Engineer: The target is NAD(P)H-quinone oxidoreductase subunit N from Picosynechococcus sp.

Target sequence: MALLTTGKSFIRTVEKSGAVAVYAPLEGGFEGRYVRRLRCSGYSVVNLTARGLGDVAAYLTQYHGIRPPHLGKKDIAGSGAAVGLRYYVPGIASYQLENLPQKSKGIILWIIEGFVLSRQEQEYLVSLTQDNPQIKVVVEMGGDRQFSFKPLADLLV

Starting minibinder sequence: HDDEVDVEVTVDLSKVSSENYVEYEGKTVYSVEHTDDDGDVYDVFILRMESGRFMTFVIDRRRGKILPVYMFKADGDVVTIRFRKRQ

This is the structural model for those sequences.
């Protein structure tokens, strides 16, 4: 009984708040279960880690000029173009939205290791979902003995 | 997800030769070519920022697609990332 209510409550919270913080046992299958539920609900789920993204806002929404040290030429139309020995890579969220099916509800950015996000980055993620209804965010904030969740914005007050 | 496969790449940045990294605009950009067990080739870019934070990009060379990184670990100069490809 409680497990069925928890699953529906989780999906509803993601849809209503746009951005959800999750706490769960460090080892467990909750990610696979809830990712599958989100996909069945009509979302495309993009798995990310908060580590190794640099500035999360830049990573998600900005174009990046990357200078490959050993290439020095060759642009790849549509995926990147070298200008002065650079590739241009679009922001990952913008890239993932490009190919959403017409009936898709949107994308879910499922971000693990969310405890490394700064307050400003958390505020950005909340704003992103408010400004872009097709983008939802789930952030794994850390471990707990039991699975629990709440709107990410609740951490910011 | 049905036909997605994990790819894991480990790079020791201290062993990347000088022709495979460059410093510019306050960052160090490492470029690593990785070939997985299926023969797919990836361009892995690991950017070490002035702040000490990393930013990573993975490009599937044959398909021209950008692959999101969903696991990142760094122990000193040894960096491990994981991304997914579709079969």

Analyst: Every structure and binding change here is a computational prediction rather than a measurement.

Engineer: What's the binding outcome of the binder substitutions Phe54→Tyr/Ile66→Leu/Tyr70→Val?

Analyst: No meaningful predicted shift. Binder position 54 hydrogen-bonds to target Gly54 through the backbone, which either side chain allows. Leu66 adds target Ile92 to its hydrophobic contacts but loses a backbone hydrogen bond to target Tyr95. The smaller Val70 keeps target Asn47 and gives up Leu48. The starting design remains the running best.

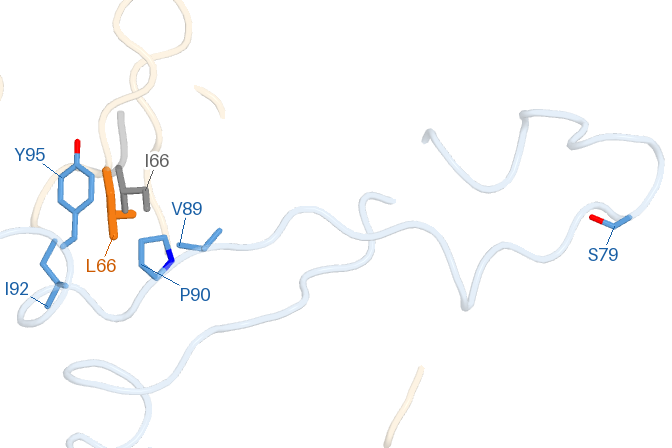
Ile66→Leu is shown with target Val89, Pro90, Ile92 and Tyr95, the old side chain gray, the new one orange and target residues blue. Dashes in these pictures mark polar contacts in a single prediction; a bond that most other predictions lack is treated as absent in the text.

Engineer: Does Met71→Tyr/Phe72→Ser strengthen or weaken the complex?

Analyst: Neither, in the model, so both are dropped. Binder Tyr71 only grazes target Thr49 and Glu113. Ser72 keeps target Gly52 but loses the ring's contact with Arg51. Polar contacts rearrange elsewhere and may compensate.

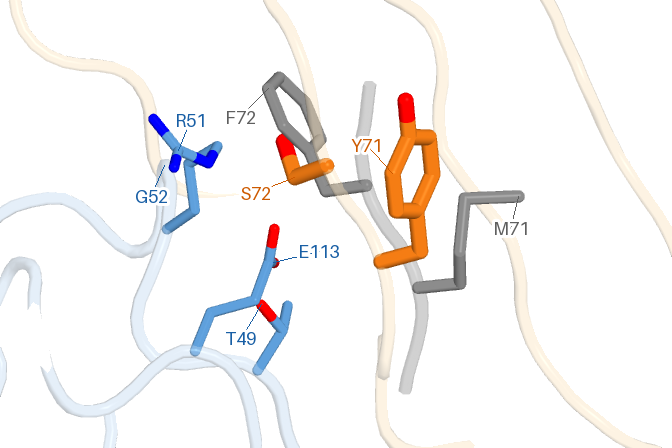
Met71→Tyr/Phe72→Ser is shown with target Thr49, Arg51, Gly52 and Glu113.

Engineer: With Val22→Ser/Ser31→Ala/Phe54→Tyr, does the binder become less sticky?

Analyst: Yes, it is predicted to be far less sticky. Binder Val22 and Ser31 both rest against target Pro69 in the running best. The variant cannot be placed reliably, so its contacts offer no explanation, and it is discarded.

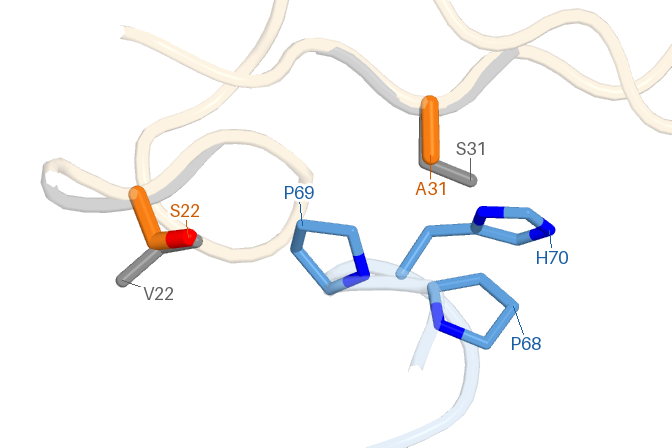
Val22→Ser/Ser31→Ala is shown with target Pro68, Pro69 and His70, the old binder laid onto the new pose.

Engineer: Would Gly64→Tyr hurt the binder's grip?

Analyst: No, predicted binding holds steady. The glycine has no stable target contact, and the tyrosine merely brushes target Tyr95, probably burying too little surface to matter. Glycine stays.

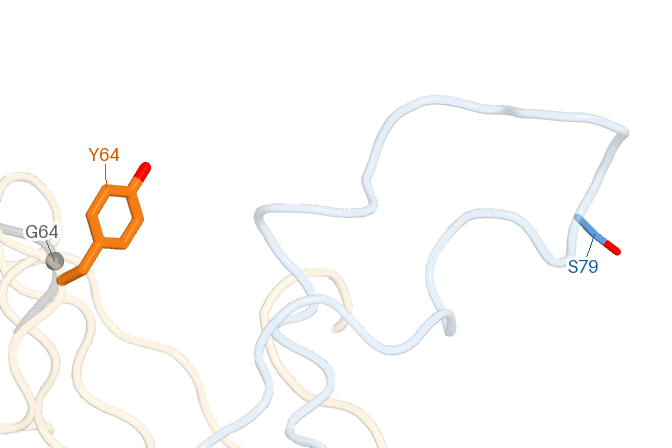
Gly64→Tyr is shown with target Ser79.

Engineer: Tell me what Glu19→Asp/Phe54→Tyr/Ile66→Leu does to affinity.

Analyst: It raises predicted affinity, making this the running best. Binder Asp19 loses glutamate's faint contact with target Pro69 and His70, while Tyr54 keeps its backbone bond. Leu66 trades target Pro90 for Ile92 and still lies against Val89 and Tyr95, though without the hydrogen bond. These contacts don't clearly explain the gain, and the two substitutions shared with round one give no net benefit there.

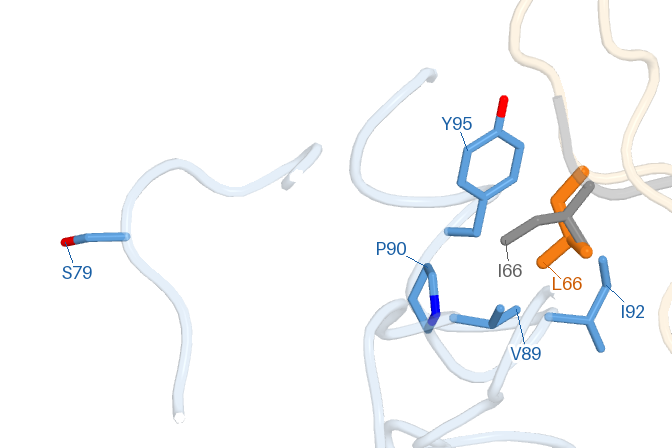
Ile66→Leu is shown with target Val89, Pro90, Ile92 and Tyr95.

Engineer: Does Leu66→Asn cost us anything in binding?

Analyst: Yes, the predicted loss is large. Leucine covers a hydrophobic patch formed by target Val89, Ile92 and Tyr95, whereas the asparagine variant finds no dependable binding position. An amide is similar in size but needs hydrogen-bond partners, so this patch probably requires a nonpolar side chain. Leu66 stays.

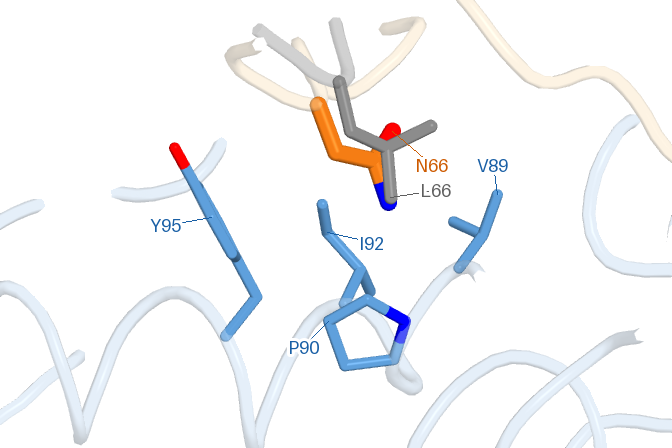
Leu66→Asn is shown with target Val89, Pro90, Ile92 and Tyr95.

Engineer: What's the outcome of Ile59→Val/Arg61→Asp?

Analyst: A large reduction in computed binding, so neither is kept. Binder Ile59 lightly touches target Tyr87 and Val89, and binder Arg61 lies against target His70 and hydrogen-bonds to it. Shortening both and reversing a charge could remove that support, but the variant's placement is too uncertain to tell.

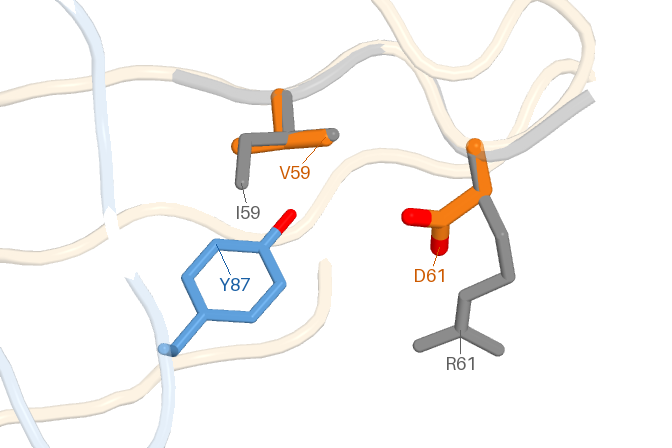
Ile59→Val/Arg61→Asp is shown with target Tyr87, the old binder laid onto the new pose.

Engineer: Does Tyr54→Ile/Phe57→Tyr/Leu67→Val strengthen or weaken the complex?

Analyst: It weakens the modelled complex and is set aside. Binder Ile54 keeps the backbone bond. Tyr57 retains target Tyr59, His64, Ile66 and Val89, and adds a hydrogen bond to His64. Val67 loses a marginal contact with target Ile92, while binder Met55 and Pro68 lose packing against target His64 and Ile92, respectively. Those losses may outweigh the new bond.

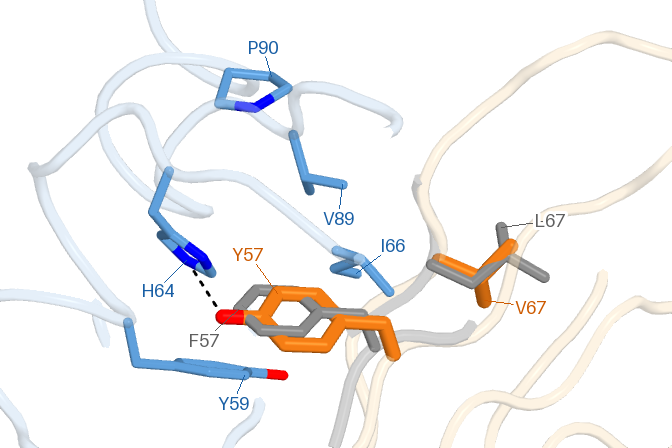
Phe57→Tyr/Leu67→Val is shown with target Tyr59, His64, Ile66 and Val89.

Engineer: Does Ser31→Val/Phe57→Trp make the binder less sticky?

Analyst: No, it is predicted to be stickier, and becomes the running best. Binder Val31 loses serine's contact with target Pro69. Trp57 meets the same target residues as phenylalanine, perhaps filling the space more fully. Target His64 also exchanges its contact with binder Met55 for packing and a hydrogen bond with binder Tyr24. Neither substitution can take sole credit.

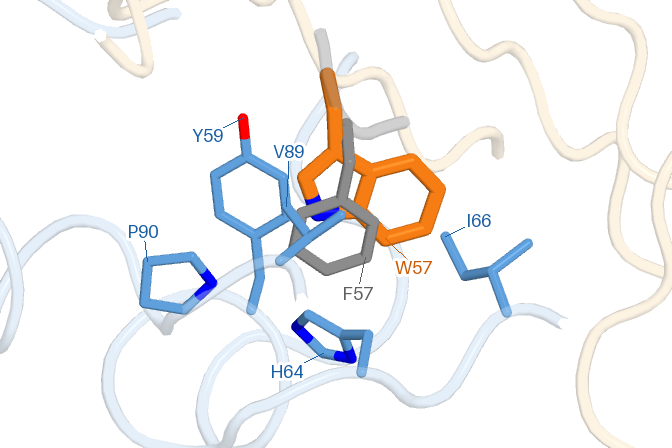
Phe57→Trp is shown with target Tyr59, His64, Ile66 and Val89.

Engineer: Would Trp57→Phe/Tyr70→Val hurt the grip?

Analyst: Yes, it is expected to weaken binding, so both are dropped. Each position keeps its target partners, but binder Tyr24 loses its hold on target His64. New salt bridges to target Arg39 apparently don't compensate.

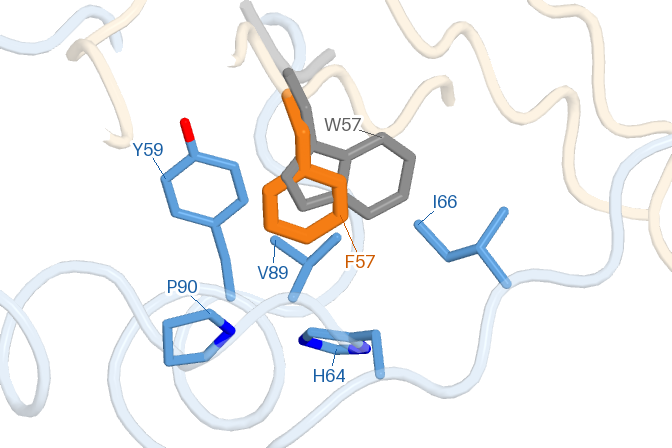
Trp57→Phe is shown with target Tyr59, His64, Ile66 and Val89.

Engineer: What does Val22→Ser/Lys27→Tyr/Lys65→Arg do to affinity?

Analyst: It sharply lowers predicted affinity and is discarded. In the running best, binder Val22 nestles against target Ile66, Arg67 and Pro69, while the two lysines make little or no target contact. Losing the valine's packing is a possible cause, but there is no trustworthy pose of the variant to check.

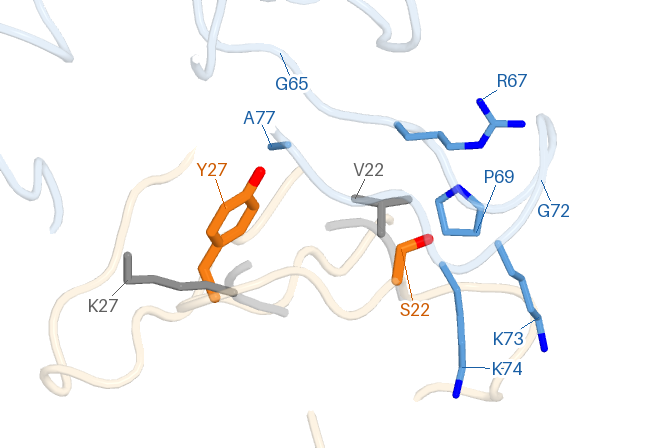
Val22→Ser/Lys27→Tyr is shown with target Gly65, Arg67, Pro69 and Lys73.

Engineer: Does Tyr21→Asp/Val31→Ala/Ala74→Glu cost us any binding?

Analyst: No, it gains predicted binding and becomes the running best. Where binder Tyr21 only skims target Pro69, Asp21 lies against target Arg67, a plausible match of opposite charges. The small Ala31 contacts target Pro69, which valine doesn't, and position 74 has no steady target contact either way. The individual contributions remain unresolved.

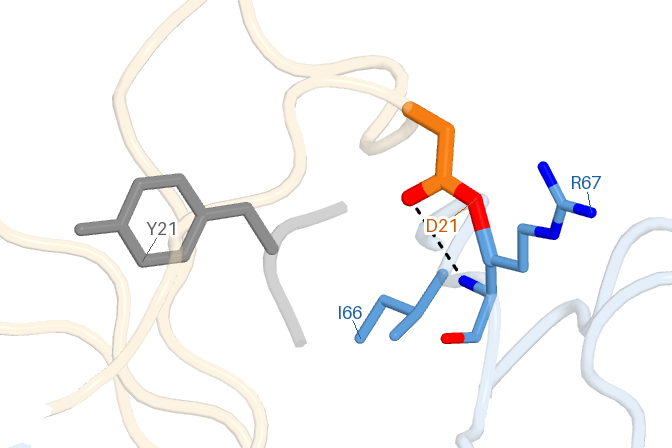
Tyr21→Asp is shown with target Ile66 and Arg67, the old binder laid onto the new pose.

Engineer: What's the binding outcome of Tyr70→Val alone?

Analyst: A slight predicted improvement, which is carried forward. Valine touches target Asn47 just as tyrosine does, so the ring seems dispensable. Binder Glu4 gains a salt bridge to target Arg39, while binder Tyr54 loses a backbone bond to target Leu53. This suggests Trp57→Phe is the liability in round ten, although the surrounding sequence differs.

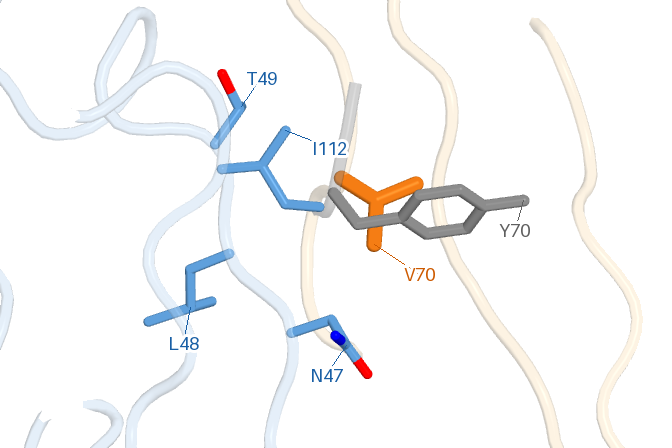
Tyr70→Val is shown with target Asn47, Leu48, Thr49 and Ile112.

Engineer: Does Val22→Ser/Trp57→Phe strengthen or weaken the complex?

Analyst: Neither, by prediction, so the running best stands. Binder Val22 now only brushes target Ile66 and Arg67, leaving little to lose, and Ser22 grazes target Arg86. Phe57 keeps tryptophan's partners and adds target Val89. A new salt bridge from binder Glu23 to target Arg86 may offset losses elsewhere. Any advantage of tryptophan appears to depend on context.

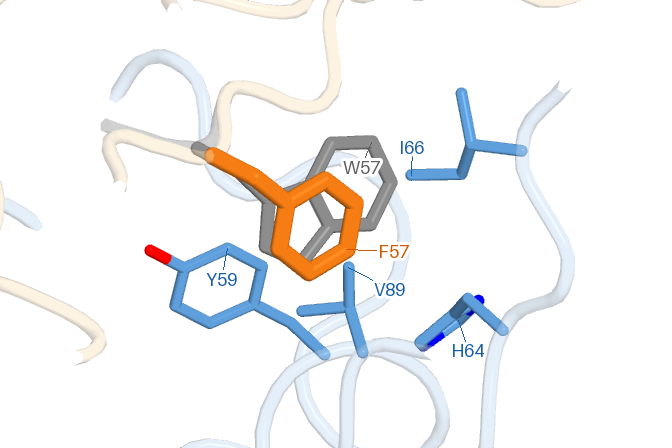
Trp57→Phe is shown with target Tyr59, His64, Ile66 and Val89.

Engineer: With Val22→Ser/Lys27→Tyr/Thr56→Phe, does the binder become less sticky?

Analyst: Yes, less sticky in the model, so none is kept. Binder Ser22 makes no lasting contact, and Tyr27 scarcely reaches target Gly54 and Asp55. Phe56 keeps the backbone bonds to target Gly52 and Tyr59, but replaces threonine's side-chain hydrogen bond to Gly52 with packing. That exchange may contribute, as may lost packing at binder Tyr24, Met49 and Leu66.

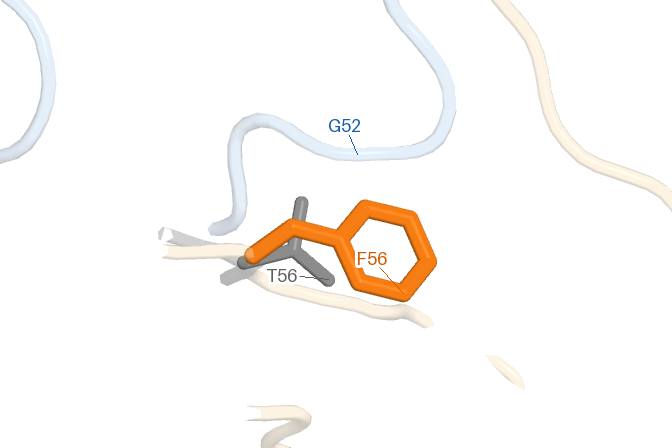
Thr56→Phe is shown with target Gly52.

Engineer: Would His1→Tyr/Tyr24→Gln/Val70→Gln hurt the grip?

Analyst: Yes, predicted binding weakens, and the running best stays. Binder positions 1 and 70 still touch target Arg39 and Asn47, respectively. Gln24 stays against target His64 but hydrogen-bonds to the backbone of target Gly65 instead. Binder Asp43 and Phe45 let go of target Tyr87, and the Glu4 salt bridge disappears, so the cost may be spread across the interface.

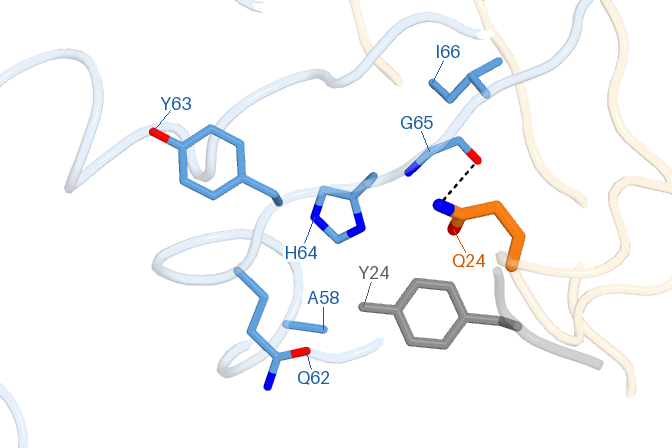
Tyr24→Gln is shown with target Tyr63, His64, Gly65 and Ile66.

Engineer: Which design is best overall?

Analyst: The one from round thirteen, predicted to bind far better than the start, with a confidently modelled interface. It carries Glu19→Asp/Tyr21→Asp/Ser31→Ala/Phe54→Tyr/Phe57→Trp/Ile66→Leu/Tyr70→Val/Ala74→Glu.

Final sequence: HDDEVDVEVTVDLSKVSSDNDVEYEGKTVYAVEHTDDDGDVYDVFILRMESGRYMTWVIDRRRGKLLPVVMFKEDGDVVTIRFRKRQ

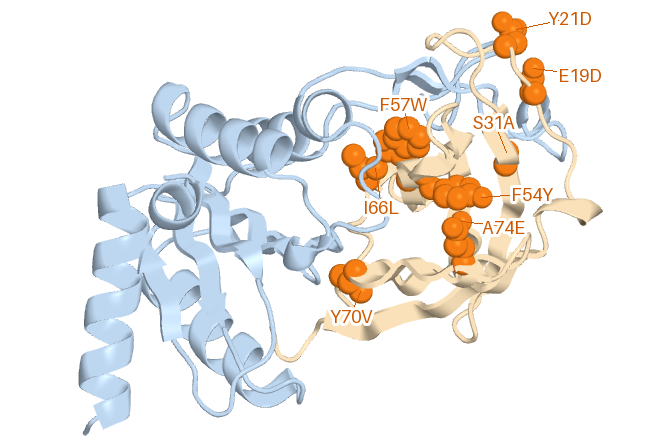
The final complex is shown with the target pale blue, the binder pale orange and side chains that differ from the start as orange spheres.

Engineer: What does this target want from a binder?

Analyst: The predictions favor hydrophobic anchors. Binder position 66 needs a nonpolar side chain such as leucine against target Val89, Ile92 and Tyr95. Position 57 suits an aromatic ring against target Tyr59, His64 and Ile66, with tryptophan favored in some settings. Valine is enough at position 70.

Backbone hydrogen bonds join binder positions 54, 56 and 69 to target Gly54, Gly52 and Thr49, respectively. The best model also pairs binder Tyr24 with target His64, and binder Asp43, Phe45 and Ile59 with target Tyr87. Acidic side chains at binder positions 4, 19 and 21 meet target arginines, though no round isolates their value.

The clearest thing to avoid is a polar residue such as asparagine at binder position 66. The predictions also discourage shortening binder Ile59 while making Arg61 acidic, or replacing Thr56 or Tyr24, but those warnings rest on combined substitutions and are less certain.